Designing a nanobody against a bacterial YlxR domain

How does a binder grip a surface where charged, polar and oily side chains lie side by side? Covering a nonpolar group usually pays, but burying its charged neighbor costs energy unless something replaces the water it loses. That is the problem posed by our target, a bacterial YlxR domain-containing protein, or possibly just one domain of it.

Here is the target: MKPNYRRCISCRKVAPKQAFWRIVRVYPSQEVQLDHGMGRSAYLCPEKSCLDNATKKNRLGRTLKASVPPTIYQSLWERLEELPP

And here is the starting nanobody: EVQLLESGGGEVQPGGSLRLSCAASGFTFEFYTMSWYRQAPGKQREWVSTIFFVGSTRYAESVKGRFTISRDNAKNTLYLQMSSLRAEDTAVYYCAASQSYISRRRASIEELYDYWGQGTLVTVKP

Every structure and binding outcome we discuss is a computational estimate, with no measurement behind it. Numbering runs sequentially along each chain, not by an antibody scheme. All mutations are in the nanobody's binding loops, CDR1 to CDR3, and each mutant is compared with the current lead, the best design so far.

1. We begin with p.Ser56Thr + p.Gln99Ala + p.Leu112Gly, which adds a methyl group in CDR2 and trims side chains in CDR3. The starting design has no reliable placement on the target, so the old contacts are unknown. The mutant scores below it. Its own placement is also uncertain, leaving us no structural explanation.

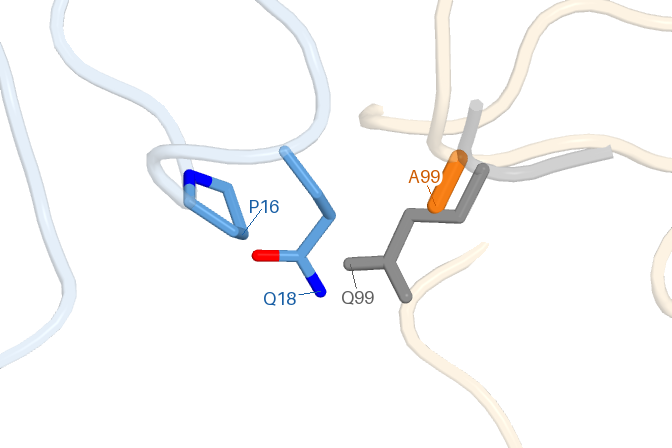
The p.Gln99Ala site near target Pro16 and Gln18, with the old side chain gray, the new one orange and target residues blue, as in all close-ups. In every panel, a dashed line is a polar contact in that particular model; the text counts only contacts that most of the models share.

2. In p.Arg58Val + p.Tyr101Arg + p.Ile109Met, CDR2 loses a positive charge and CDR3 gains one, again at positions with no known partners. Predicted affinity is lower. No dependable binding geometry emerges to tell us why.

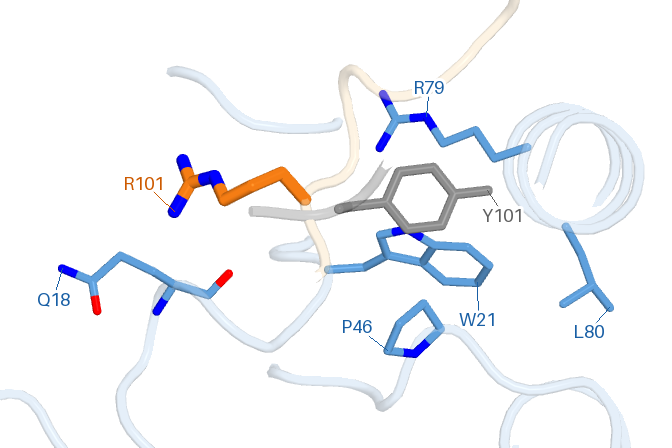
The p.Tyr101Arg mutation with target Gln18, Trp21, Pro46, Arg79 and Leu80.

3. Next, p.Ser100Arg replaces a small CDR3 residue, its contacts undefined, with a long cationic one. This is predicted to be damaging. We can attribute the loss to this mutation, but the complex is too uncertain to suggest a mechanism.

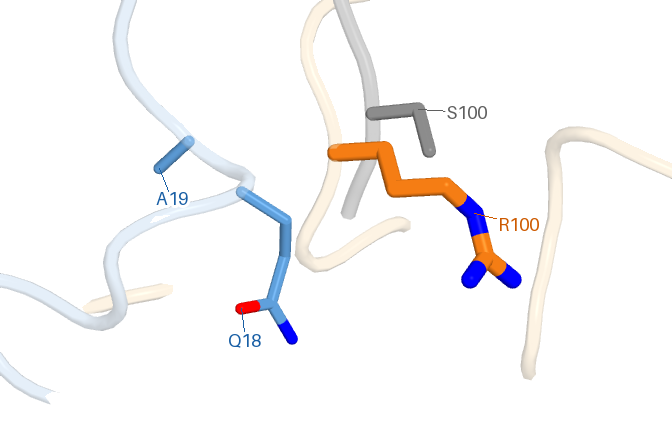
The p.Ser100Arg mutation beside target Gln18 and Ala19.

4. With p.Phe53Arg + p.Tyr101Leu + p.Arg105Tyr, rings and charges are redistributed across CDR2 and CDR3, where we have no established contacts. The mutant scores below the starting design, which remains the current lead. It too fails to dock convincingly.

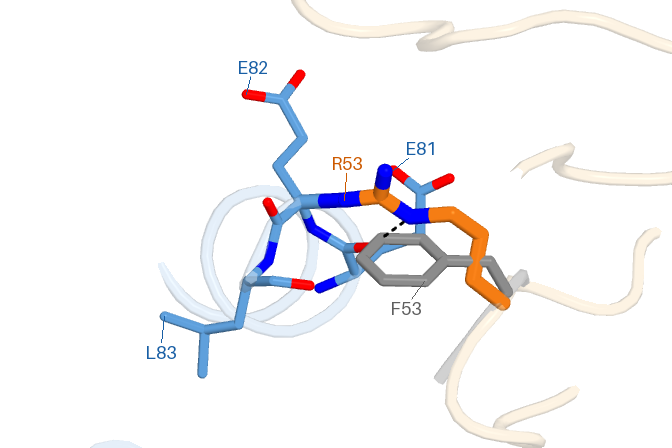
The p.Phe53Arg site near target Glu81, Glu82 and Leu83, with the old binder laid onto the new pose.

5. Now p.Thr28Asp puts a negative charge in CDR1, replacing a threonine whose partners are unknown. The modelled interface improves, and this becomes the current lead. We now have an interpretable complex, yet Asp28 makes no consistent contact with the target, so any benefit is presumably indirect.

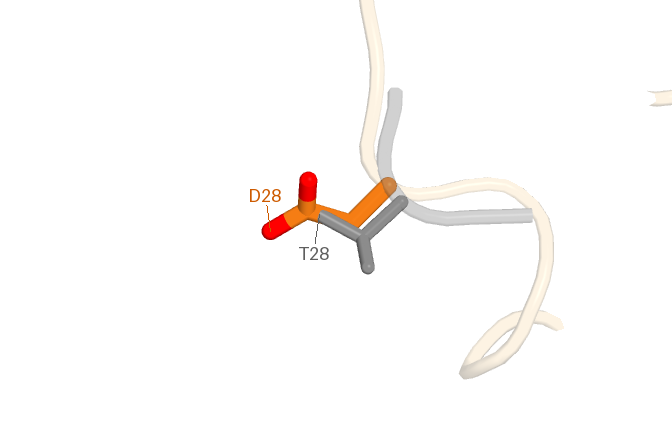
The p.Thr28Asp site, with no target residue close enough to draw.

6. Consider p.Val54Ile + p.Tyr101Leu. In CDR2, Val54 rests against target Cys45 and Glu47, while Tyr101 in CDR3 lies on target Pro84. Predicted affinity is far lower. The nanobody loses its defined placement, perhaps because isoleucine crowds the site or because leucine cannot replace a flat ring.

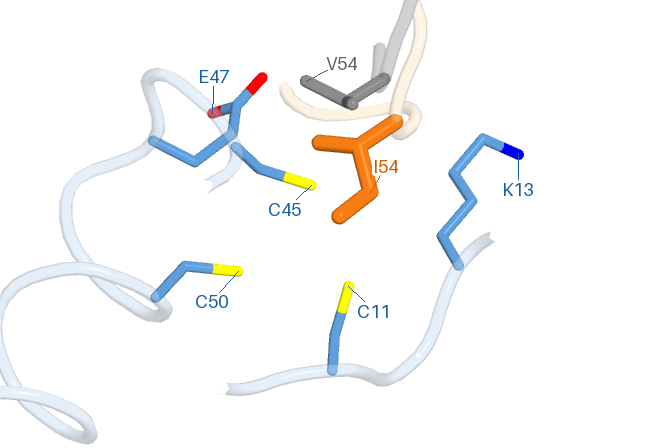
The p.Val54Ile mutation among target Cys11, Lys13, Cys45, Glu47 and Cys50.

7. The pair p.Ser56Thr + p.Ser103Phe enlarges serines in CDR2 and CDR3 that only graze target Glu47 and Gln18, respectively. It is predicted to destabilize the complex greatly. No credible docking remains, so even these light contacts may leave little room for bulk.

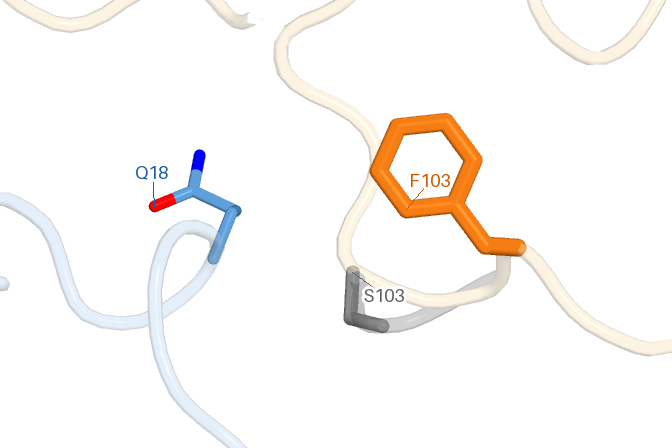
The p.Ser103Phe site near target Gln18, with the mutant laid onto the earlier design's pose.

8. Take p.Phe52Ser + p.Gln99Leu + p.Arg105Asn. Phe52 in CDR2 has no persistent partner, and Gln99 in CDR3 leans on target Gln18. Arg105, also in CDR3, forms a salt bridge with target Glu82 but presses against the like-charged target Arg79. The modelled interface improves greatly, and all these mutations are carried forward. Ser52 hydrogen-bonds to target Glu47, Leu99 meets target Pro16 and Gln18, and Asn105 has no lasting contact. Elsewhere, binder Tyr101 moves from target Pro84 to Trp21 and Pro46, binder Ile102 moves from target Ala19 to Pro84, and binder Val54 leaves target Cys45. The hydrogen bond, new packing and relief of repulsion could each contribute, but we cannot separate them.

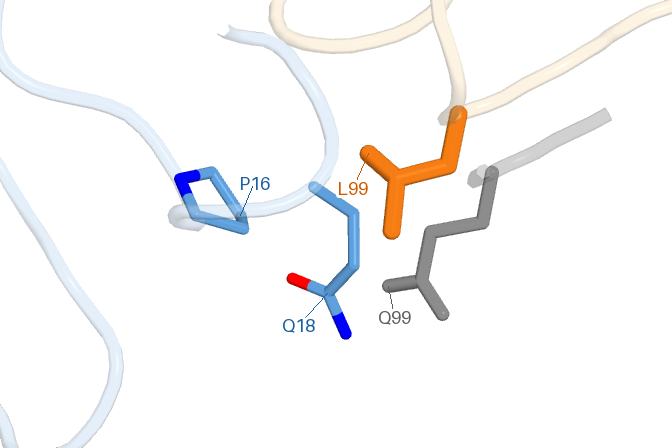
The p.Gln99Leu mutation with target Pro16 and Gln18.

9. What about p.Phe31Asn + p.Ser100Arg? Phe31 in CDR1 nestles against target Tyr5, Ala15 and Pro16, and Ser100 brushes target Gln18. The modelled interface deteriorates. Asn31 hydrogen-bonds to Tyr5 and keeps Pro16 but loses Ala15, while Arg100 still only brushes Gln18. Binder Tyr37 also loses its hydrogen bond to the backbone of target Pro85. A polar bond may be poor compensation for the ring's packing, though Arg100, unfavorable earlier, could share the blame.

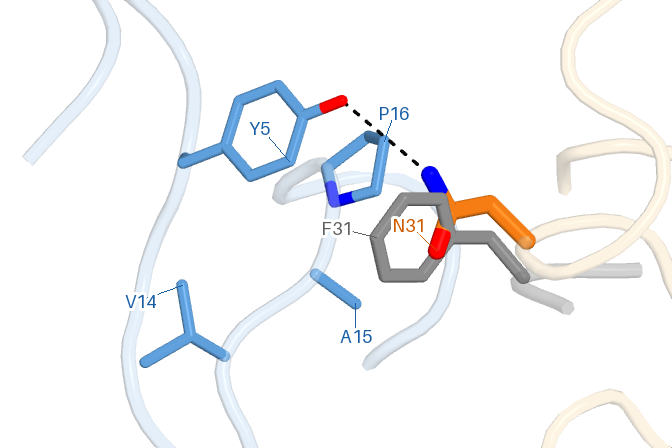
The p.Phe31Asn mutation facing target Tyr5, Val14, Ala15 and Pro16.

10. In p.Asp28Tyr + p.Phe31Val + p.Ser52Gln, we alter a glancing contact with target Tyr5, the ring on the Tyr5 patch, and the hydroxyl bonded to target Glu47. The combination is predicted to be severely damaging. The binding geometry becomes uncertain. Valine may be too short, or glutamine too long, to preserve the old interactions.

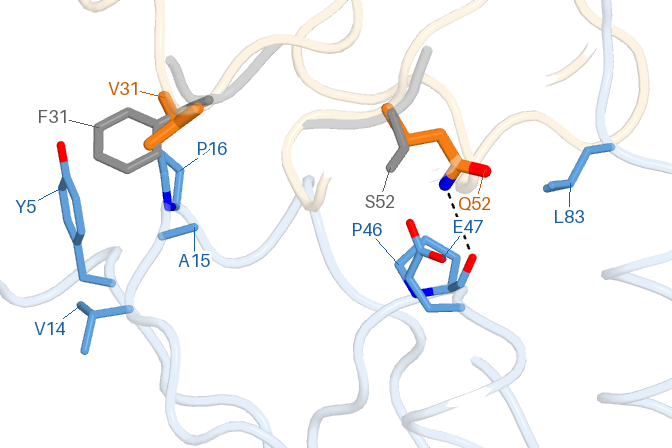
The p.Phe31Val and p.Ser52Gln mutations with target residues including Tyr5, Ala15, Pro16 and Glu47.

11. Then comes p.Ser52Tyr + p.Arg58Asn + p.Ser100Leu. Ser52 bonds to target Glu47 and Ser100 skims target Gln18, while Arg58 in CDR2 hydrogen-bonds to the target's Glu82 backbone and lies along its Leu83. This mutant scores far below the current lead. It cannot be placed reliably, plausibly because tyrosine does not fit where serine does or asparagine lacks arginine's reach.

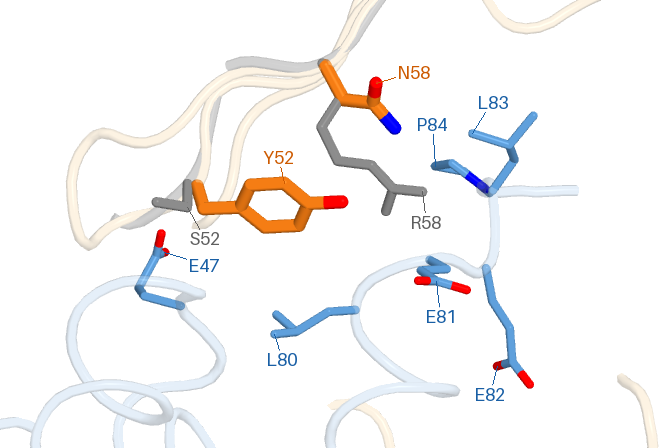
The p.Arg58Asn and p.Ser52Tyr sites near target Glu47 and Leu80 through Pro84, with the mutant laid onto the earlier design's pose.

12. With p.Leu99Ile + p.Ile109Leu, CDR3 residues give way to their isomers. Leu99 contacts target Pro16 and Gln18, and Ile109 just reaches target Pro85. The exchange is predicted to be advantageous and gives us a new current lead. Ile99 keeps only Gln18, and Leu109 remains at the fringe of Pro85, so the contacts do not explain the gain.

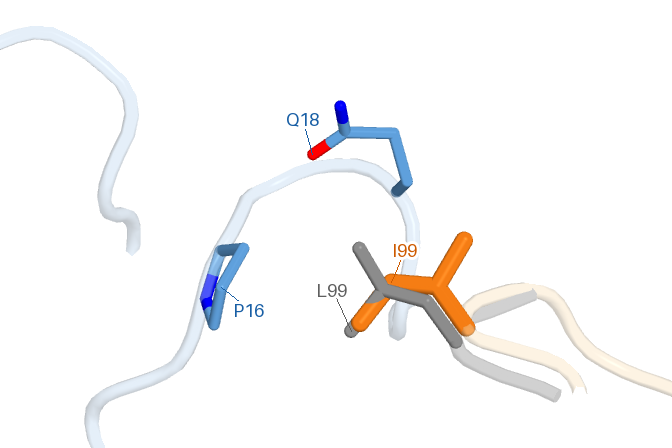
The p.Leu99Ile mutation beside target Pro16 and Gln18.

13. In p.Phe31Met + p.Tyr101Arg + p.Tyr113Phe, every replaced residue is aromatic. Phe31 covers the target's Tyr5 patch, Tyr101 sits against target Trp21 and Pro46, and Tyr113 in CDR3 grazes target Pro84. Predicted affinity is much lower. Without a trustworthy complex, we can only suspect lost ring packing at binder position 31 or 101.

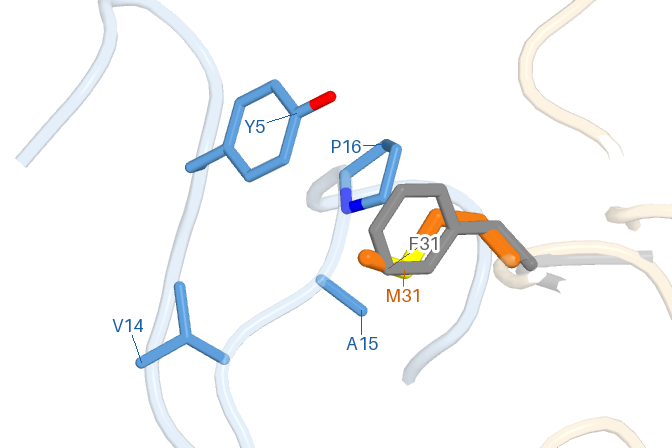
The p.Phe31Met mutation with target Tyr5, Val14, Ala15 and Pro16.

14. The mutant p.Phe31Leu + p.Ser103Gly removes the ring on target Tyr5, Ala15 and Pro16, along with a serine now lightly touching target Glu82. It is predicted to destabilize the complex. Leu31 misses Ala15, and Gly103 skims target Glu82 and Leu83. Binder Tyr101 gains a backbone hydrogen bond with target Gln18, but binder Ile99 loses its packing there. Thinner packing or a more flexible CDR3 could account for the loss.

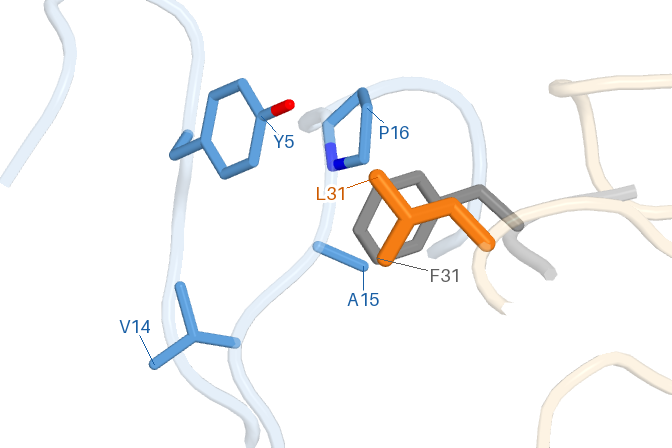
The p.Phe31Leu mutation against target Tyr5, Val14, Ala15 and Pro16.

15. Compare p.Phe31Leu + p.Ile99Asn + p.Ser100Lys, which replaces the same ring along with the residues resting on and brushing target Gln18. This is predicted to be tolerated, scoring about level, and the current lead stays. Leu31 retains only target Tyr5. However, Asn99 and Lys100 both pack against Gln18, and Asn99 hydrogen-bonds to it and, backbone to backbone, to target Ala19. Binder Tyr101 adds a backbone bond with Gln18 and contacts with target Ala19 and Phe20. Gains in CDR3 may therefore offset a loss in CDR1.

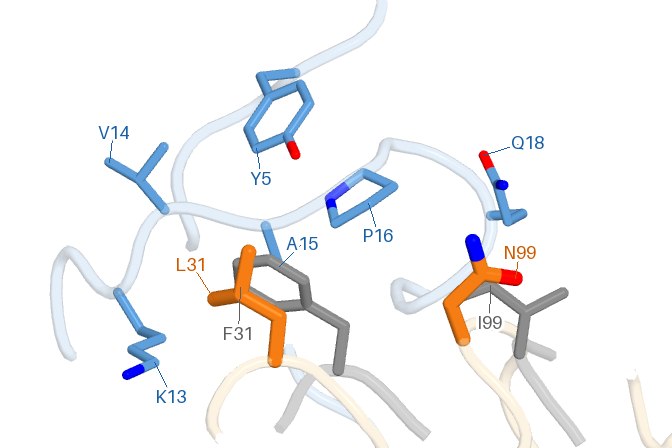
The p.Phe31Leu and p.Ile99Asn mutations with target residues including Tyr5, Ala15, Pro16 and Gln18.

16. On its own, p.Phe31Ile puts a branched aliphatic chain in place of the ring touching target Tyr5, Ala15 and Pro16. The modelled interface deteriorates sharply. Ile31 reaches only Pro16. With no other mutation involved, this suggests that being hydrophobic is not enough and that the patch favors phenylalanine's breadth and reach.

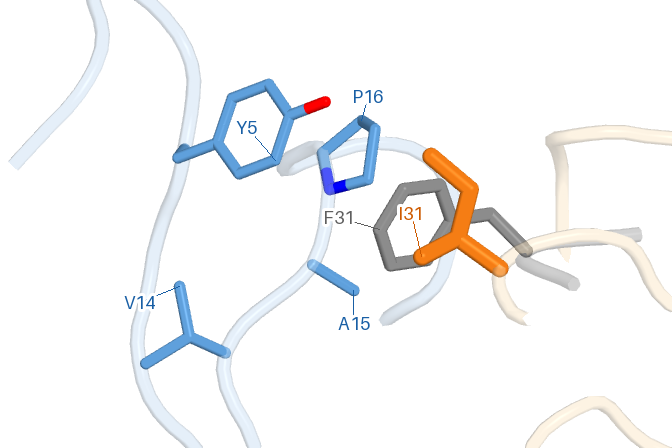
The p.Phe31Ile mutation near target Tyr5, Val14, Ala15 and Pro16.

17. In p.Phe31Leu + p.Val54Thr, that ring becomes leucine, and the valine against target Lys13 and Glu47 trades a methyl for a hydroxyl. Predicted affinity is lower. Thr54 keeps Lys13 and hydrogen-bonds to Glu47, and binder Tyr101 gains contacts with target Gln18, Ala19 and Phe20. But Leu31 misses target Ala15, and binder Ile99 leaves Gln18. The new interactions apparently fail to repay the lost packing.

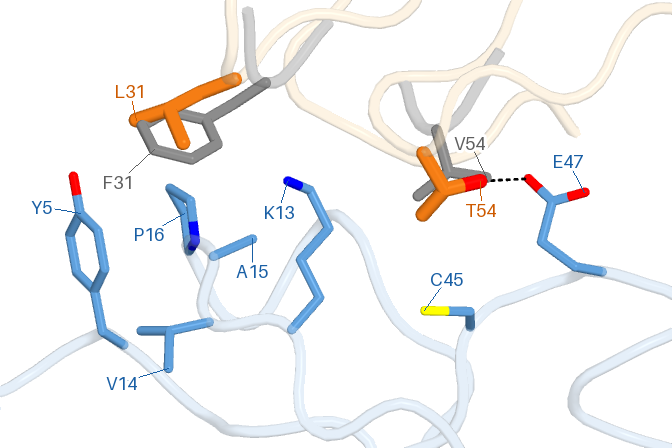
The p.Phe31Leu and p.Val54Thr mutations with target residues including Tyr5, Lys13, Pro16 and Glu47.

18. Now take p.Asp28Thr + p.Val54Pro + p.Ser56Gly. Asp28 grazes target Tyr5, Val54 meets target Lys13 and Glu47, and Ser56 hydrogen-bonds to that glutamate. The mutant scores far below the current lead. Thr28 has no stable contact, Pro54 exchanges Lys13 for target Cys45, and Gly56 bonds to Glu47 through its backbone. Binder Arg58 loses its bond to target Glu82, suggesting that proline and glycine may reshape CDR2.

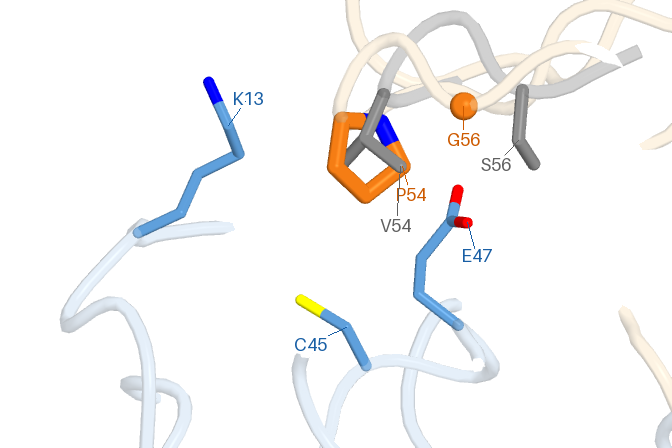
The p.Val54Pro and p.Ser56Gly mutations with target Lys13, Cys45 and Glu47.

19. With p.Phe31Ile + p.Tyr101Thr, smaller branched residues replace the rings on the target's Tyr5 patch and on its Trp21 and Pro46. This is predicted to be highly damaging. No reliable placement survives. Since Ile31 alone is already very costly, we cannot tell what Thr101 adds.

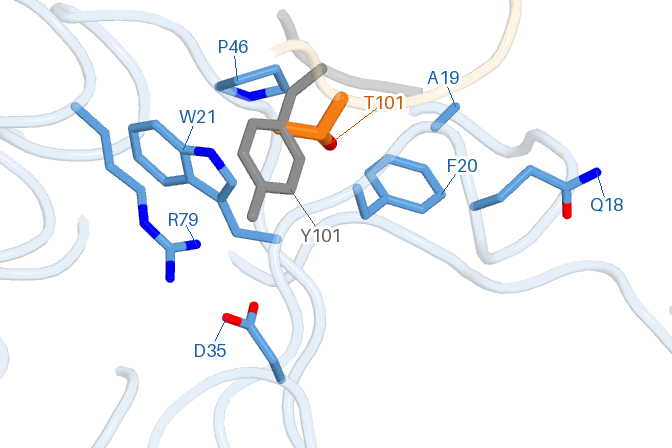
The p.Tyr101Thr mutation with target residues including Gln18, Phe20, Trp21 and Pro46.

The best design overall is mutant 12, which carries p.Thr28Asp + p.Phe52Ser + p.Gln99Ile + p.Arg105Asn + p.Ile109Leu. Its predicted affinity is far higher than the starting design's, although its modelled interface is only moderately certain.

Its sequence is: EVQLLESGGGEVQPGGSLRLSCAASGFDFEFYTMSWYRQAPGKQREWVSTISFVGSTRYAESVKGRFTISRDNAKNTLYLQMSSLRAEDTAVYYCAASISYISRNRASLEELYDYWGQGTLVTVKP

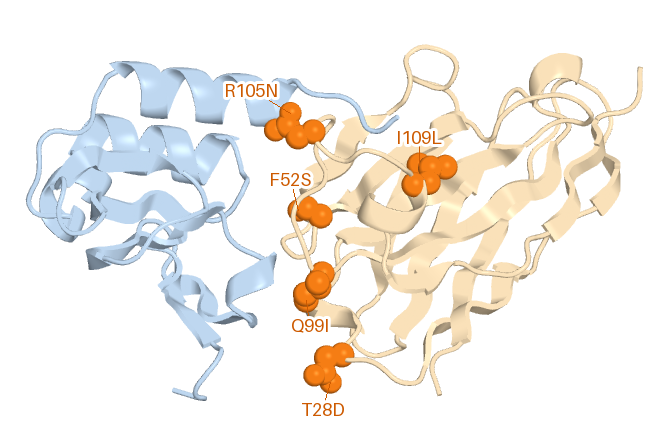
The whole final complex, with the target pale blue, the binder pale orange and side chains that differ from the start as orange spheres.

So what does this target want? The predictions most clearly favor phenylalanine at binder position 31, spanning target Tyr5, Ala15 and Pro16. In CDR2, they favor small hydroxyl side chains, Ser52 and Ser56, bonded to target Glu47, with compact Val54 alongside and long Arg58 reaching the target's Glu82 backbone. In CDR3, they favor aromatic Tyr101 on target Trp21 and Pro46, and Ile99 on target Gln18, although asparagine is tolerated there in one combination. These CDR2 and CDR3 preferences rest on combined mutations and are less certain.

Further packing completes the modelled interface. Binder Phe53 meets target Lys13, Ala15, Ala19 and Phe20, while the binder's framework Trp47 and its Ile102 and Leu112 hold the target's Leu83 to Pro85 tail. The predictions argue against bulk at binder positions 52 and 56, proline and glycine together at 54 and 56, and perhaps a positive charge beside target Arg79. Above all, they favor keeping a broad ring at position 31 over a smaller or polar substitute.